Interviewer: The target is a bacterial fluoroacetyl-CoA thioesterase. The site spans loops near its N-terminus, a strand, a helix and the loop that follows it.

The target sequence is: MEFNVREGMTAAMEIYVTENDTAIKLGSGNLRVLATPAMIALMENTSKSSVDLHLPFGYTTVGIDLNIKHIKASTVGMKIRCEAHLIKVEDKKLFFKVQAWDETGKIGEGNHTRYIVNSEEFMKKIQL

The starting binder, an antibody Fv, is: VH: QVQLQESGPGLVKPSQTLSLTCSFSGFSLSTSDQIFGWIRQPSGKGLEWLAYIMPYRFPLYNPSLKSRLTISKDTSKNQVSLKITSVTAADTAVYFCARLVKAEILYWGQGTLVTVSS VL: DIQMTQSTSSLSASVGDRVTITCRASQRINKALAWYQQKPGKAVKLLIYYADKLLSGVPSRFSGSGSGTDYTLTISSLQQEDFATYFCQQTDDLPRTFGQGTKLEIK

The two are predicted to dock like this:
């Protein structure tokens, strides 16, 4: 099946850091700052959203690789902006550049790879 | 069951702002990662896509109308809204709200007629 | 922008007829095409997605076909409830664009 995803597709998202997004809350650290895994979850969601409108019903993407740097800490209540750019397509593999900023500057960046799957078929395969 | 219901003013004068609201039942916008939007159909003409709002409030607009459109999502009221500024008679149409799963519009509202007239 | 053309604006047919509605895109859209049914006073319904995939709950008399720029919706044996307006929509790119519709009327 050939899909209508193309290099140059993009999305952006904004959130505010909540208590539930903090390292201490998620167990990834002891400080009340935006957790690295919470920033990465935002990057994944933004990447997924950049191609969702170009996938037919019944299809989605799953994350298969992440190479991310978390450069700077952000406090609860700060606004986080995330951008994702589809930079390469290899059949069902989608390669994204992801970046995030808080109100003071860039807080993270890196690469993310997603794979296009049929949702029902994917779930059947993992249920054995 | 998912239901979408448009609410609009019926009649709007030229140069004013047209405001539309879509109310949802059968699911909550606060927990939804779905895409919502607006399509219109002028009398005797085809359907025209106006706007989508992506998860986390990211808007996409039809470029031909972008400068006049604002789409927003209010999770506390379970509503999606559209504003069109500086309306003319060309904005007279039936306006539909829409919910997408992916590329396709899975649910449509029944539509609401808005007439722009002095 | 991708232009979608439904060359027939209205079509007359009888219950039991086989009906074909066509849709042409101004460029290749790689089966990124949906078909919708619109009846007065009722919500628009999705019938076919990705050119030839039937949405669950849609009667099997509906089918879609096509590739590249030329696409077809077929109703194999018309029923009374099938008299409606049918629209195609391309889902390949933004802005989303629709065909102007084909009204299917009772003969």
């Amino acid at each position: 099946m050939e899909f209508n995803v193309r290099e140059g597709m993009t999305a952006a998202m904004e959130i505010y850091v909540t208590e539930n997004d903090t390292a201490i809350k998620l167990g990834s650290g002891n400080l009340r700052v935006l957790a690295t895994p919470a920033m990465i979850a935002l990057m994944e969601n933004t990447s997924k959203s950049s191609v969702d409108l170009h996938l037919p019903f019944g299809y989605t993407t799953v994350g298969i690789d992440l190479n991310i740097k978390h450069i700077k800490a952000s406090t609860v209540g700060m606004k986080i902006r995330c951008e994702a750019h589809l930079i390469k397509v290899e059949d069902k593999k989608l390669f994204f550049k992801v970046q995030a900023w808080d109100e003071t500057g860039k807080i993270g960046e890196g690469n993310h790879t997603r794979y296009i799957v049929n949702s029902e078929e994917f779930m059947k395969k993992i249920q054995l | 069951q998912v239901q979408l219901q448009e609410s609009g003013p019926g009649l709007v004068k030229p140069s004013q702002t047209l405001s539309l609201t879509c109310s949802f039942s059968g699911f909550s916008l606060s927990t939804s990662d779905q895409i919502f939007g607006w399509i219109r159909q002028p009398s005797g003409k085809g359907l025209e896509w106006l706007a989508y709002i992506m998860p986390y409030r990211f808007p996409l607009y039809n470029p031909s109308l972008k400068s006049r459109l604002t789409i927003s999502k209010d999770t506390s009221k379970n509503q999606v809204s559209l504003k069109i500024t500086s309306v003319t008679a060309a904005d007279t149409a039936v306006y539909f709200c829409a919910r997408l799963v992916k590329a396709e519009i899975l649910y449509w509202g029944q539509g609401t007629l808005v007439t722009v007239s002095s | 922008d991708i232009q979608m053309t439904q060359s027939t604006s209205s079509l007359s047919a009888s219950v039991g007829d086989r009906v074909t509605i066509t849709c042409r895109a101004s460029q290749r859209i790689n089966k990124a095409l949906a078909w919708y049914q619109q009846k007065p006073g009722k919500a628009v319904k999705l019938l076919i997605y990705y050119a030839d995939k039937l949405l669950s709950g849609v009667p099997s008399r509906f089918s879609g076909s096509g590739s590249g720029t030329d696409y077809t919706l077929t109703i194999s044996s018309l029923q009374q409830e099938d008299f409606a307006t049918y629209f195609c929509q391309q889902t390949d790119d933004l802005p989303r664009t629709f065909g102007q519709g084909t009204k299917l009327e009772i003969k």

How should we read the comparisons?

Designer: Every structure is predicted, and every verdict on binding is computed from those models, not measured. H: and L: mark heavy- and light-chain residues, and target residues have no prefix. Numbering runs sequentially along each chain. Each variant is built on and compared with the current lead, initially the starting design.

Interviewer: Take H:Lys102 to Gln, in CDR-H3. The lysine forms a salt bridge with Asp52, touches Leu55 and Thr60, and sits near the like-charged Lys48.

Designer: It ranks about the same, so lysine stays. Glutamine touches Leu55 and Tyr59 and hydrogen-bonds to the Tyr59 backbone. That bond and relief from repulsion may offset the lost salt bridge.

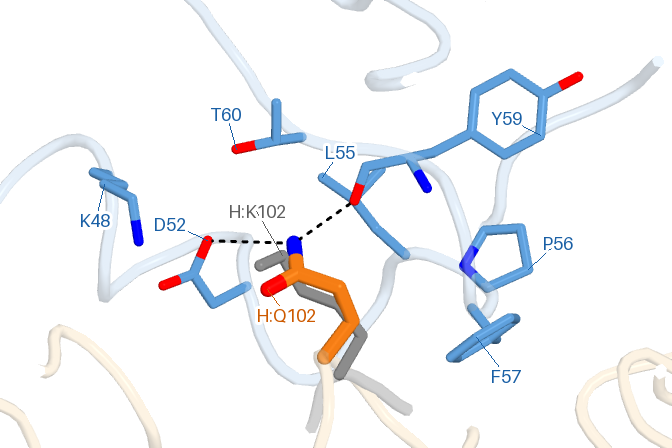
H:Lys102 (gray) to Gln (orange), with target residues including Lys48, Asp52 and Tyr59 in blue. Each close-up shows one of several predicted models, with close polar atoms joined by dashes; the discussion ignores those that don't recur across predictions.

Interviewer: What about H:Lys102 to Phe together with H:Val101 to Thr? The valine rests against Phe57.

Designer: The pair ranks far lower. The antibody cannot be placed reliably, so there are no new contacts to interpret, and neither mutation can be singled out.

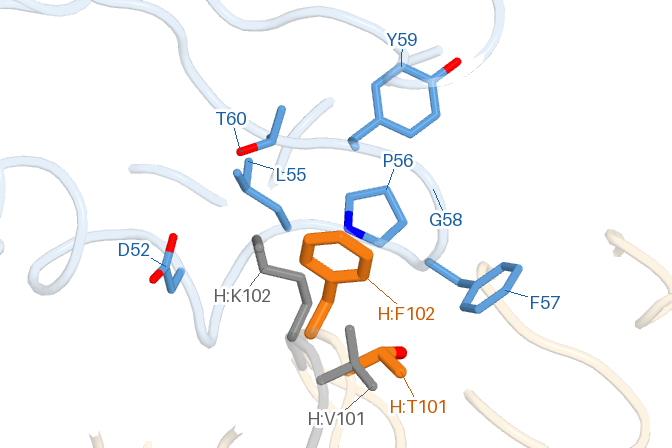
H:Val101 to Thr and H:Lys102 to Phe, with Asp52, Leu55, Phe57 and Thr60.

Interviewer: In CDR-L3, L:Arg96 to Gln replaces a side chain that hydrogen-bonds to the Leu53 backbone. What happens?

Designer: The ranking holds steady, and arginine is retained. Glutamine only grazes Leu53, while H:Ala103 gains contact with Leu53 and H:Phe58 with Met13. The bond seems dispensable, or those contacts compensate.

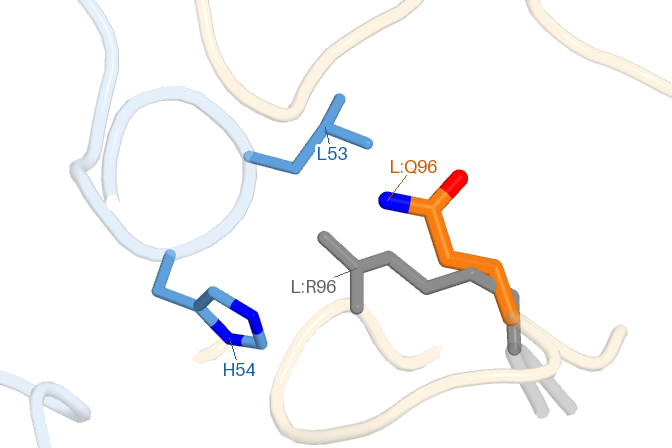
L:Arg96 to Gln beside Leu53 and His54.

Interviewer: And H:Arg57 to Ile, in CDR-H2? This arginine has no consistent target contact.

Designer: That ranks higher and becomes the current lead. Isoleucine lies against Ala11, Ala12 and Met13 on the strand and Thr46 and Ser49 on the helix. Its neighbor H:Phe58 gains a backbone-to-backbone hydrogen bond with Ala12 and contact with Met13. A compact hydrophobic side chain probably suits this uncharged patch better than a long charged one, which is costly to take out of water.

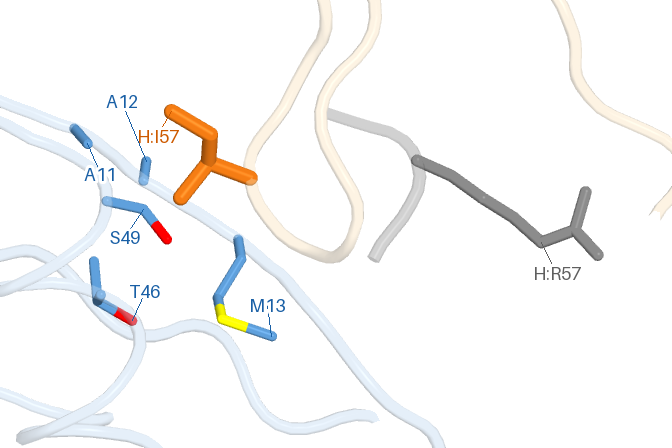
H:Arg57 to Ile among Ala11, Ala12, Met13, Thr46 and Ser49, with the old binder superimposed on the new pose.

Interviewer: Consider L:Asp92 to Tyr, in CDR-L3. The aspartate hydrogen-bonds to Asn4 and holds Arg6 through a salt bridge and a backbone hydrogen bond.

Designer: The mutation is computed to be favorable and is carried forward. Tyrosine lies along Asn4 and Arg6, and its backbone bonds to Arg6 and His54. Elsewhere, L:Ile29 loses its bond to Asn4 and L:Tyr50 its contact with Pro56. The ring's broad surface may be worth more here than the charge pair.

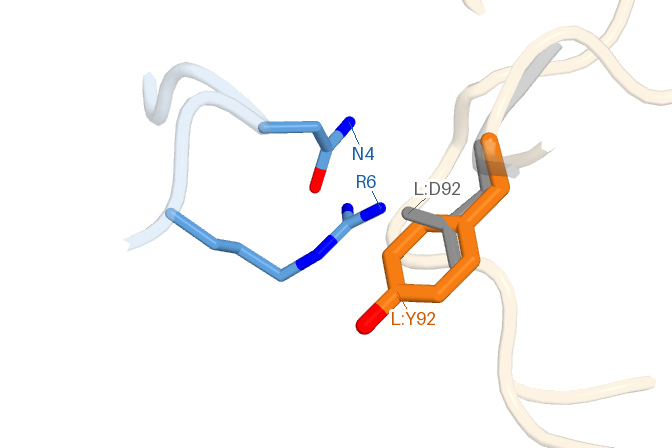
L:Asp92 to Tyr beside Asn4 and Arg6.

Interviewer: How does H:Val101 to Gln fare, where valine touches Phe57?

Designer: It comes out level, leaving the current lead in place. Glutamine still meets Phe57, H:Leu106 joins it there, and H:Glu104 loses contact with Pro56. Either side chain can apparently sit against that ring.

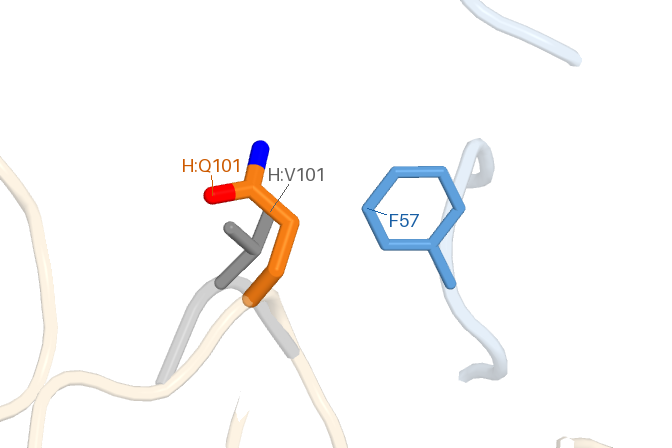
H:Val101 to Gln next to Phe57.

Interviewer: In the same loop, H:Glu104 touches Pro56 and hydrogen-bonds to the Phe57 backbone. What does H:Glu104 to Ile do?

Designer: It is computed to be strongly unfavorable. Isoleucine touches Phe57, but its side chain cannot hydrogen-bond. L:Tyr50 regains Pro56, while L:Leu55 loses Phe57. The glutamate's bond probably anchors this loop in a way that nonpolar contact cannot replace.

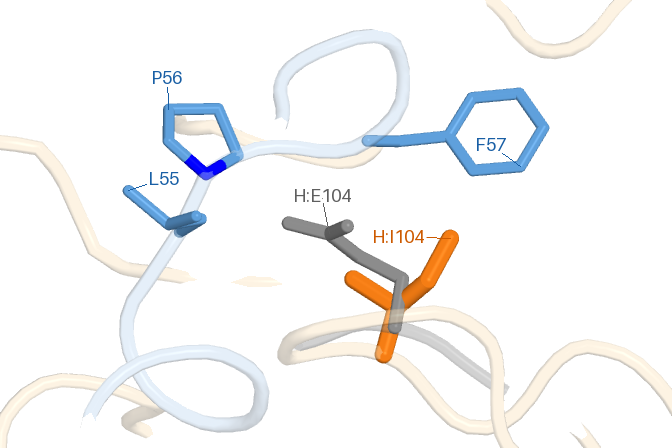
H:Glu104 to Ile with Leu55, Pro56 and Phe57.

Interviewer: Suppose H:Ala103 to Trp accompanies L:Tyr92 to Arg. The alanine bonds backbone to backbone with Leu55, and the tyrosine engages Asn4, Arg6 and His54.

Designer: This variant ranks much lower, with no trustworthy model of the complex. Tryptophan might crowd the backbone pairing, or arginine might repel Arg6, but the effects cannot be separated.

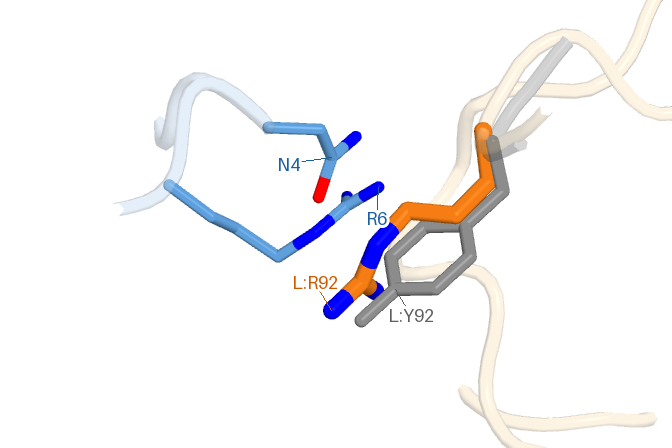
L:Tyr92 to Arg near Asn4 and Arg6, with the variant superimposed on the earlier design's pose.

Interviewer: What about H:Met54 to Phe, in CDR-H2, with H:Val101 to Gln? The old residues touch Leu53 and Phe57, respectively.

Designer: Together they rank higher, and both enter the current lead. Each keeps its partner, and H:Glu104 again loses Pro56. Since the glutamine alone is neutral on the same background, phenylalanine probably supplies the gain, perhaps because a rigid ring covers Leu53 better than flexible methionine.

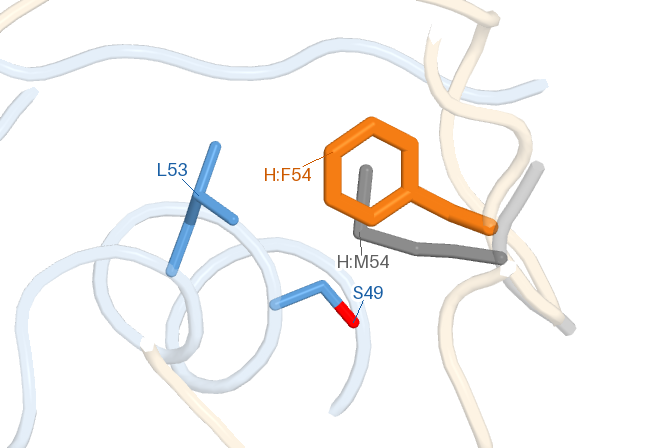
H:Met54 to Phe beside Ser49 and Leu53.

Interviewer: In CDR-L2, L:Tyr50 touches Met1 and hydrogen-bonds to the Glu2 backbone. How does L:Tyr50 to Trp compare?

Designer: There is no appreciable change, so tyrosine stays. Tryptophan spreads over Met1, Phe3, Asn4 and Pro56 but lacks the hydrogen bond, which looks like an even trade.

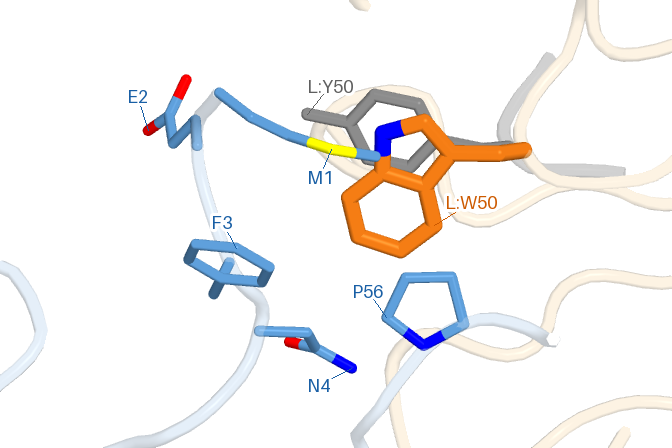
L:Tyr50 to Trp with Met1 through Asn4 and Pro56.

Interviewer: Now take H:Phe58 to Tyr with H:Lys102 to Leu. The phenylalanine runs along Ala12, Met13 and Glu14. The lysine, still near Lys48, pairs with Asp52, touches Leu55, and bonds to Thr60 and the Tyr59 backbone.

Designer: The combination is computed to be unfavorable. Tyrosine keeps the strand contacts and adds hydrogen bonds to Glu14 and Arg81. Leucine touches Asp52, Leu55 and Tyr59 but makes none of lysine's polar interactions. Their loss may outweigh the new bonds, though either mutation could be responsible.

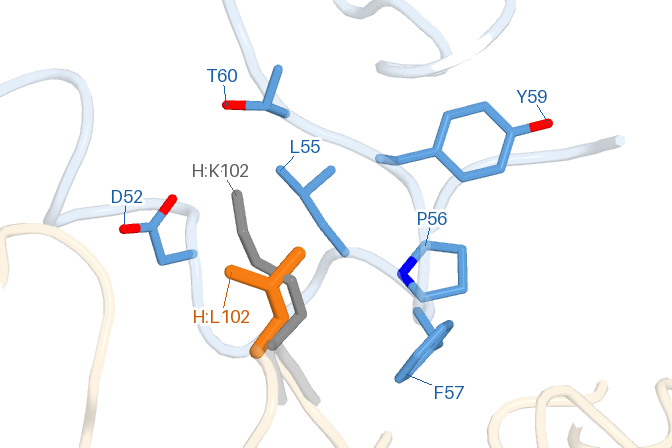
H:Lys102 to Leu with Asp52, Leu55, Tyr59 and Thr60.

Interviewer: And H:Tyr56 to Arg in CDR-H2, plus H:Leu106 to Phe in CDR-H3? The tyrosine meets Met13 and Asn45, and the leucine meets Phe57.

Designer: That variant ranks higher and takes over as the current lead. Arginine keeps only Met13, and phenylalanine sits against Phe57. H:Lys102 gains Pro56 and Phe57 and is no longer close to Lys48, while L:Leu55 loses Phe57. Contact between aromatic rings and reduced repulsion are plausible reasons, but the credit belongs to the pair.

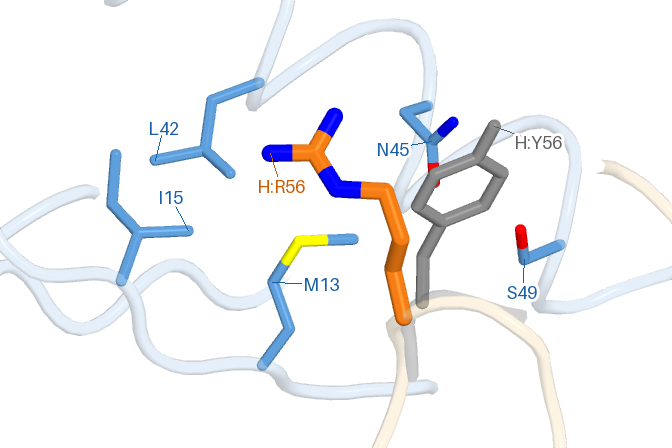
H:Tyr56 to Arg near Met13, Ile15, Leu42 and Asn45.

Interviewer: What if H:Arg56 to Tyr, at that Met13 contact, comes with H:Lys102 to Gln? The lysine now touches Leu55 through Phe57 and retains its bonds to Asp52, Tyr59 and Thr60.

Designer: It ranks lower. Tyrosine recovers Asn45, while glutamine keeps Pro56, Phe57 and the Tyr59 bond but loses Asp52, Leu55 and Thr60. Glutamine is neutral in the starting design, so lysine may matter more once clear of Lys48, or removing H:Arg56 may carry the cost.

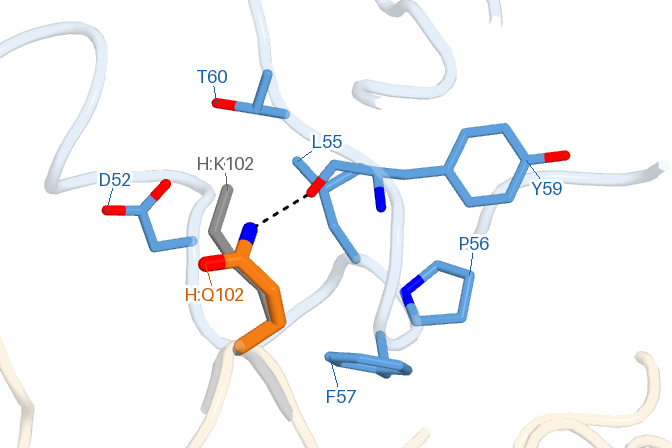
H:Lys102 to Gln with Asp52, Pro56, Phe57, Tyr59 and Thr60.

Interviewer: How about H:Phe58 to Arg, replacing the ring that lies along Ala12, Met13 and Glu14?

Designer: This is computed to be unfavorable. Arginine keeps the backbone bond with Ala12 and forms a salt bridge with Glu14, but the ring's packing disappears. H:Ile57 also loses Thr46, although L:Leu94 gains Leu53. The strand seems to reward coverage more than charge pairing.

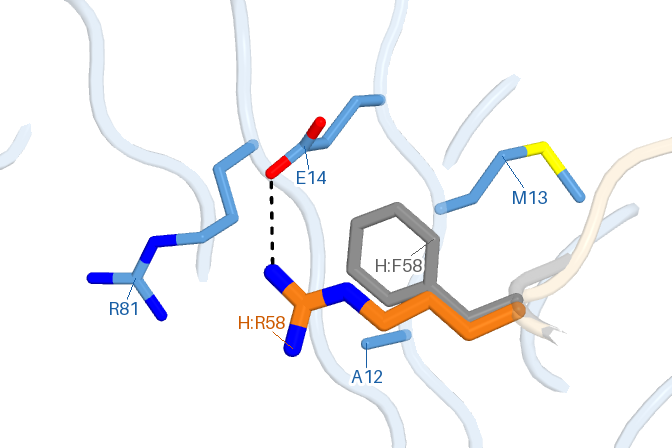
H:Phe58 to Arg with Ala12, Met13, Glu14 and Arg81.

Interviewer: Consider H:Tyr52 to Trp in CDR-H2 with L:Tyr49 to Phe in the framework. The tyrosines touch Leu53 and Phe57, respectively.

Designer: The result is roughly a tie, and neither is kept. Both new rings retain those partners, and L:Phe49 adds Pro56. These positions appear to tolerate an exchange of aromatics.

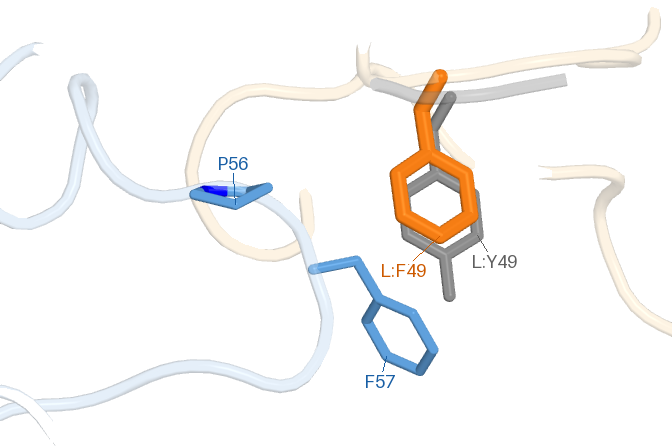
L:Tyr49 to Phe beside Pro56 and Phe57.

Interviewer: In CDR-L1, L:Asn30 touches Glu2 and Asn4, hydrogen-bonding to the latter. What follows from L:Asn30 to Gly?

Designer: The ranking hardly moves, and asparagine remains. Glycine only brushes those residues, suggesting that the asparagine's contacts contribute little overall.

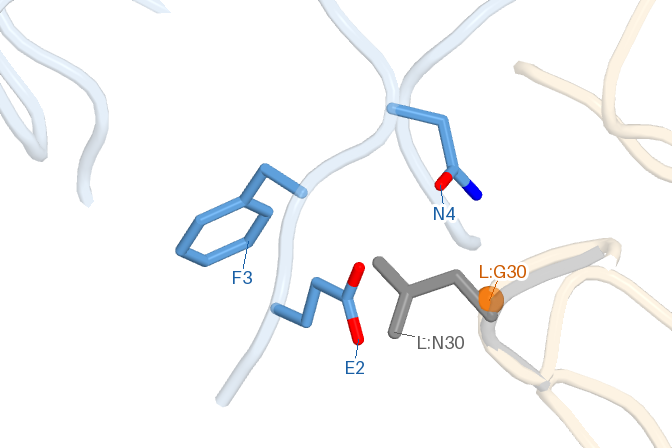
L:Asn30 to Gly near Glu2, Phe3 and Asn4.

Interviewer: And H:Tyr52 to Phe with L:Tyr50 to Ile? The first tyrosine meets Leu53, while the second touches Met1 and Pro56 and bonds to the Glu2 backbone.

Designer: They rank on a par with the current lead, which stands. The nonpolar contacts persist and the Glu2 bond goes, so neither hydroxyl seems essential.

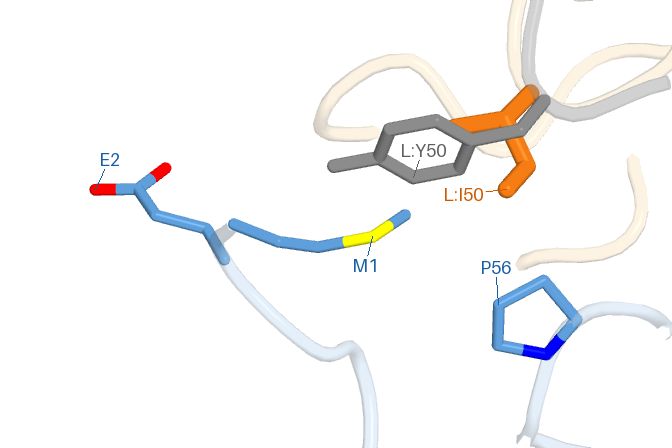
L:Tyr50 to Ile with Met1, Glu2 and Pro56.

Interviewer: Which design ranks highest overall?

Designer: The one carrying H:Met54 to Phe, H:Tyr56 to Arg, H:Arg57 to Ile, H:Val101 to Gln, H:Leu106 to Phe and L:Asp92 to Tyr. It ranks far higher than the start, and its interface is confidently predicted.

Its sequence is: VH: QVQLQESGPGLVKPSQTLSLTCSFSGFSLSTSDQIFGWIRQPSGKGLEWLAYIFPRIFPLYNPSLKSRLTISKDTSKNQVSLKITSVTAADTAVYFCARLQKAEIFYWGQGTLVTVSS VL: DIQMTQSTSSLSASVGDRVTITCRASQRINKALAWYQQKPGKAVKLLIYYADKLLSGVPSRFSGSGSGTDYTLTISSLQQEDFATYFCQQTYDLPRTFGQGTKLEIK

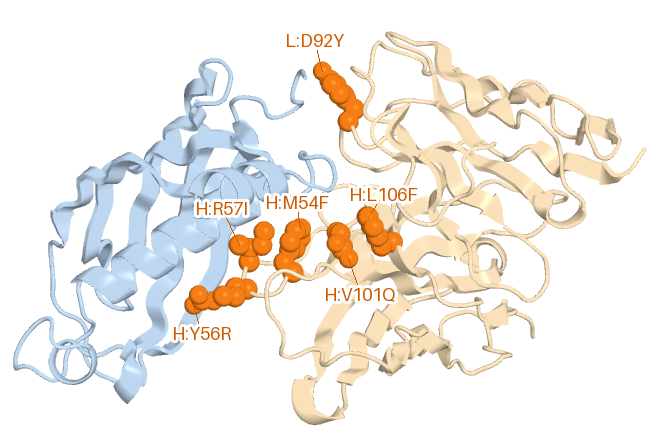
The whole final complex, with the target pale blue, the binder pale orange and side chains that differ from the start as orange spheres.

Interviewer: So what does this target want from a binder?

Designer: The predictions favor nonpolar coverage of three patches. The surface around Met13 takes a branched hydrophobic residue, H:Ile57, and a ring, H:Phe58. Leu53 is met by H:Ile35 and the aromatics H:Tyr52 and H:Phe54. Phe57 sits against H:Phe106 and L:Tyr49. Beside Asn4 and Arg6, the aromatic L:Tyr92 is preferred to aspartate.

They also favor keeping the polar anchors of CDR-H3, most clearly H:Glu104 at the Phe57 backbone. The case for small H:Ala103 at Leu55 and positive H:Lys102 at Asp52 is less certain, resting on paired mutations. H:Asp33 and L:Asp93 form salt bridges with Lys48 and Arg6, though no variant tests them.

The models argue against making H:Glu104 hydrophobic or trading H:Phe58 for a charge, and more tentatively against bulky rings in place of H:Lys102 or H:Ala103 and a positive charge facing Arg6. An added hydrogen bond or salt bridge need not improve predicted binding when other interactions are given up with it.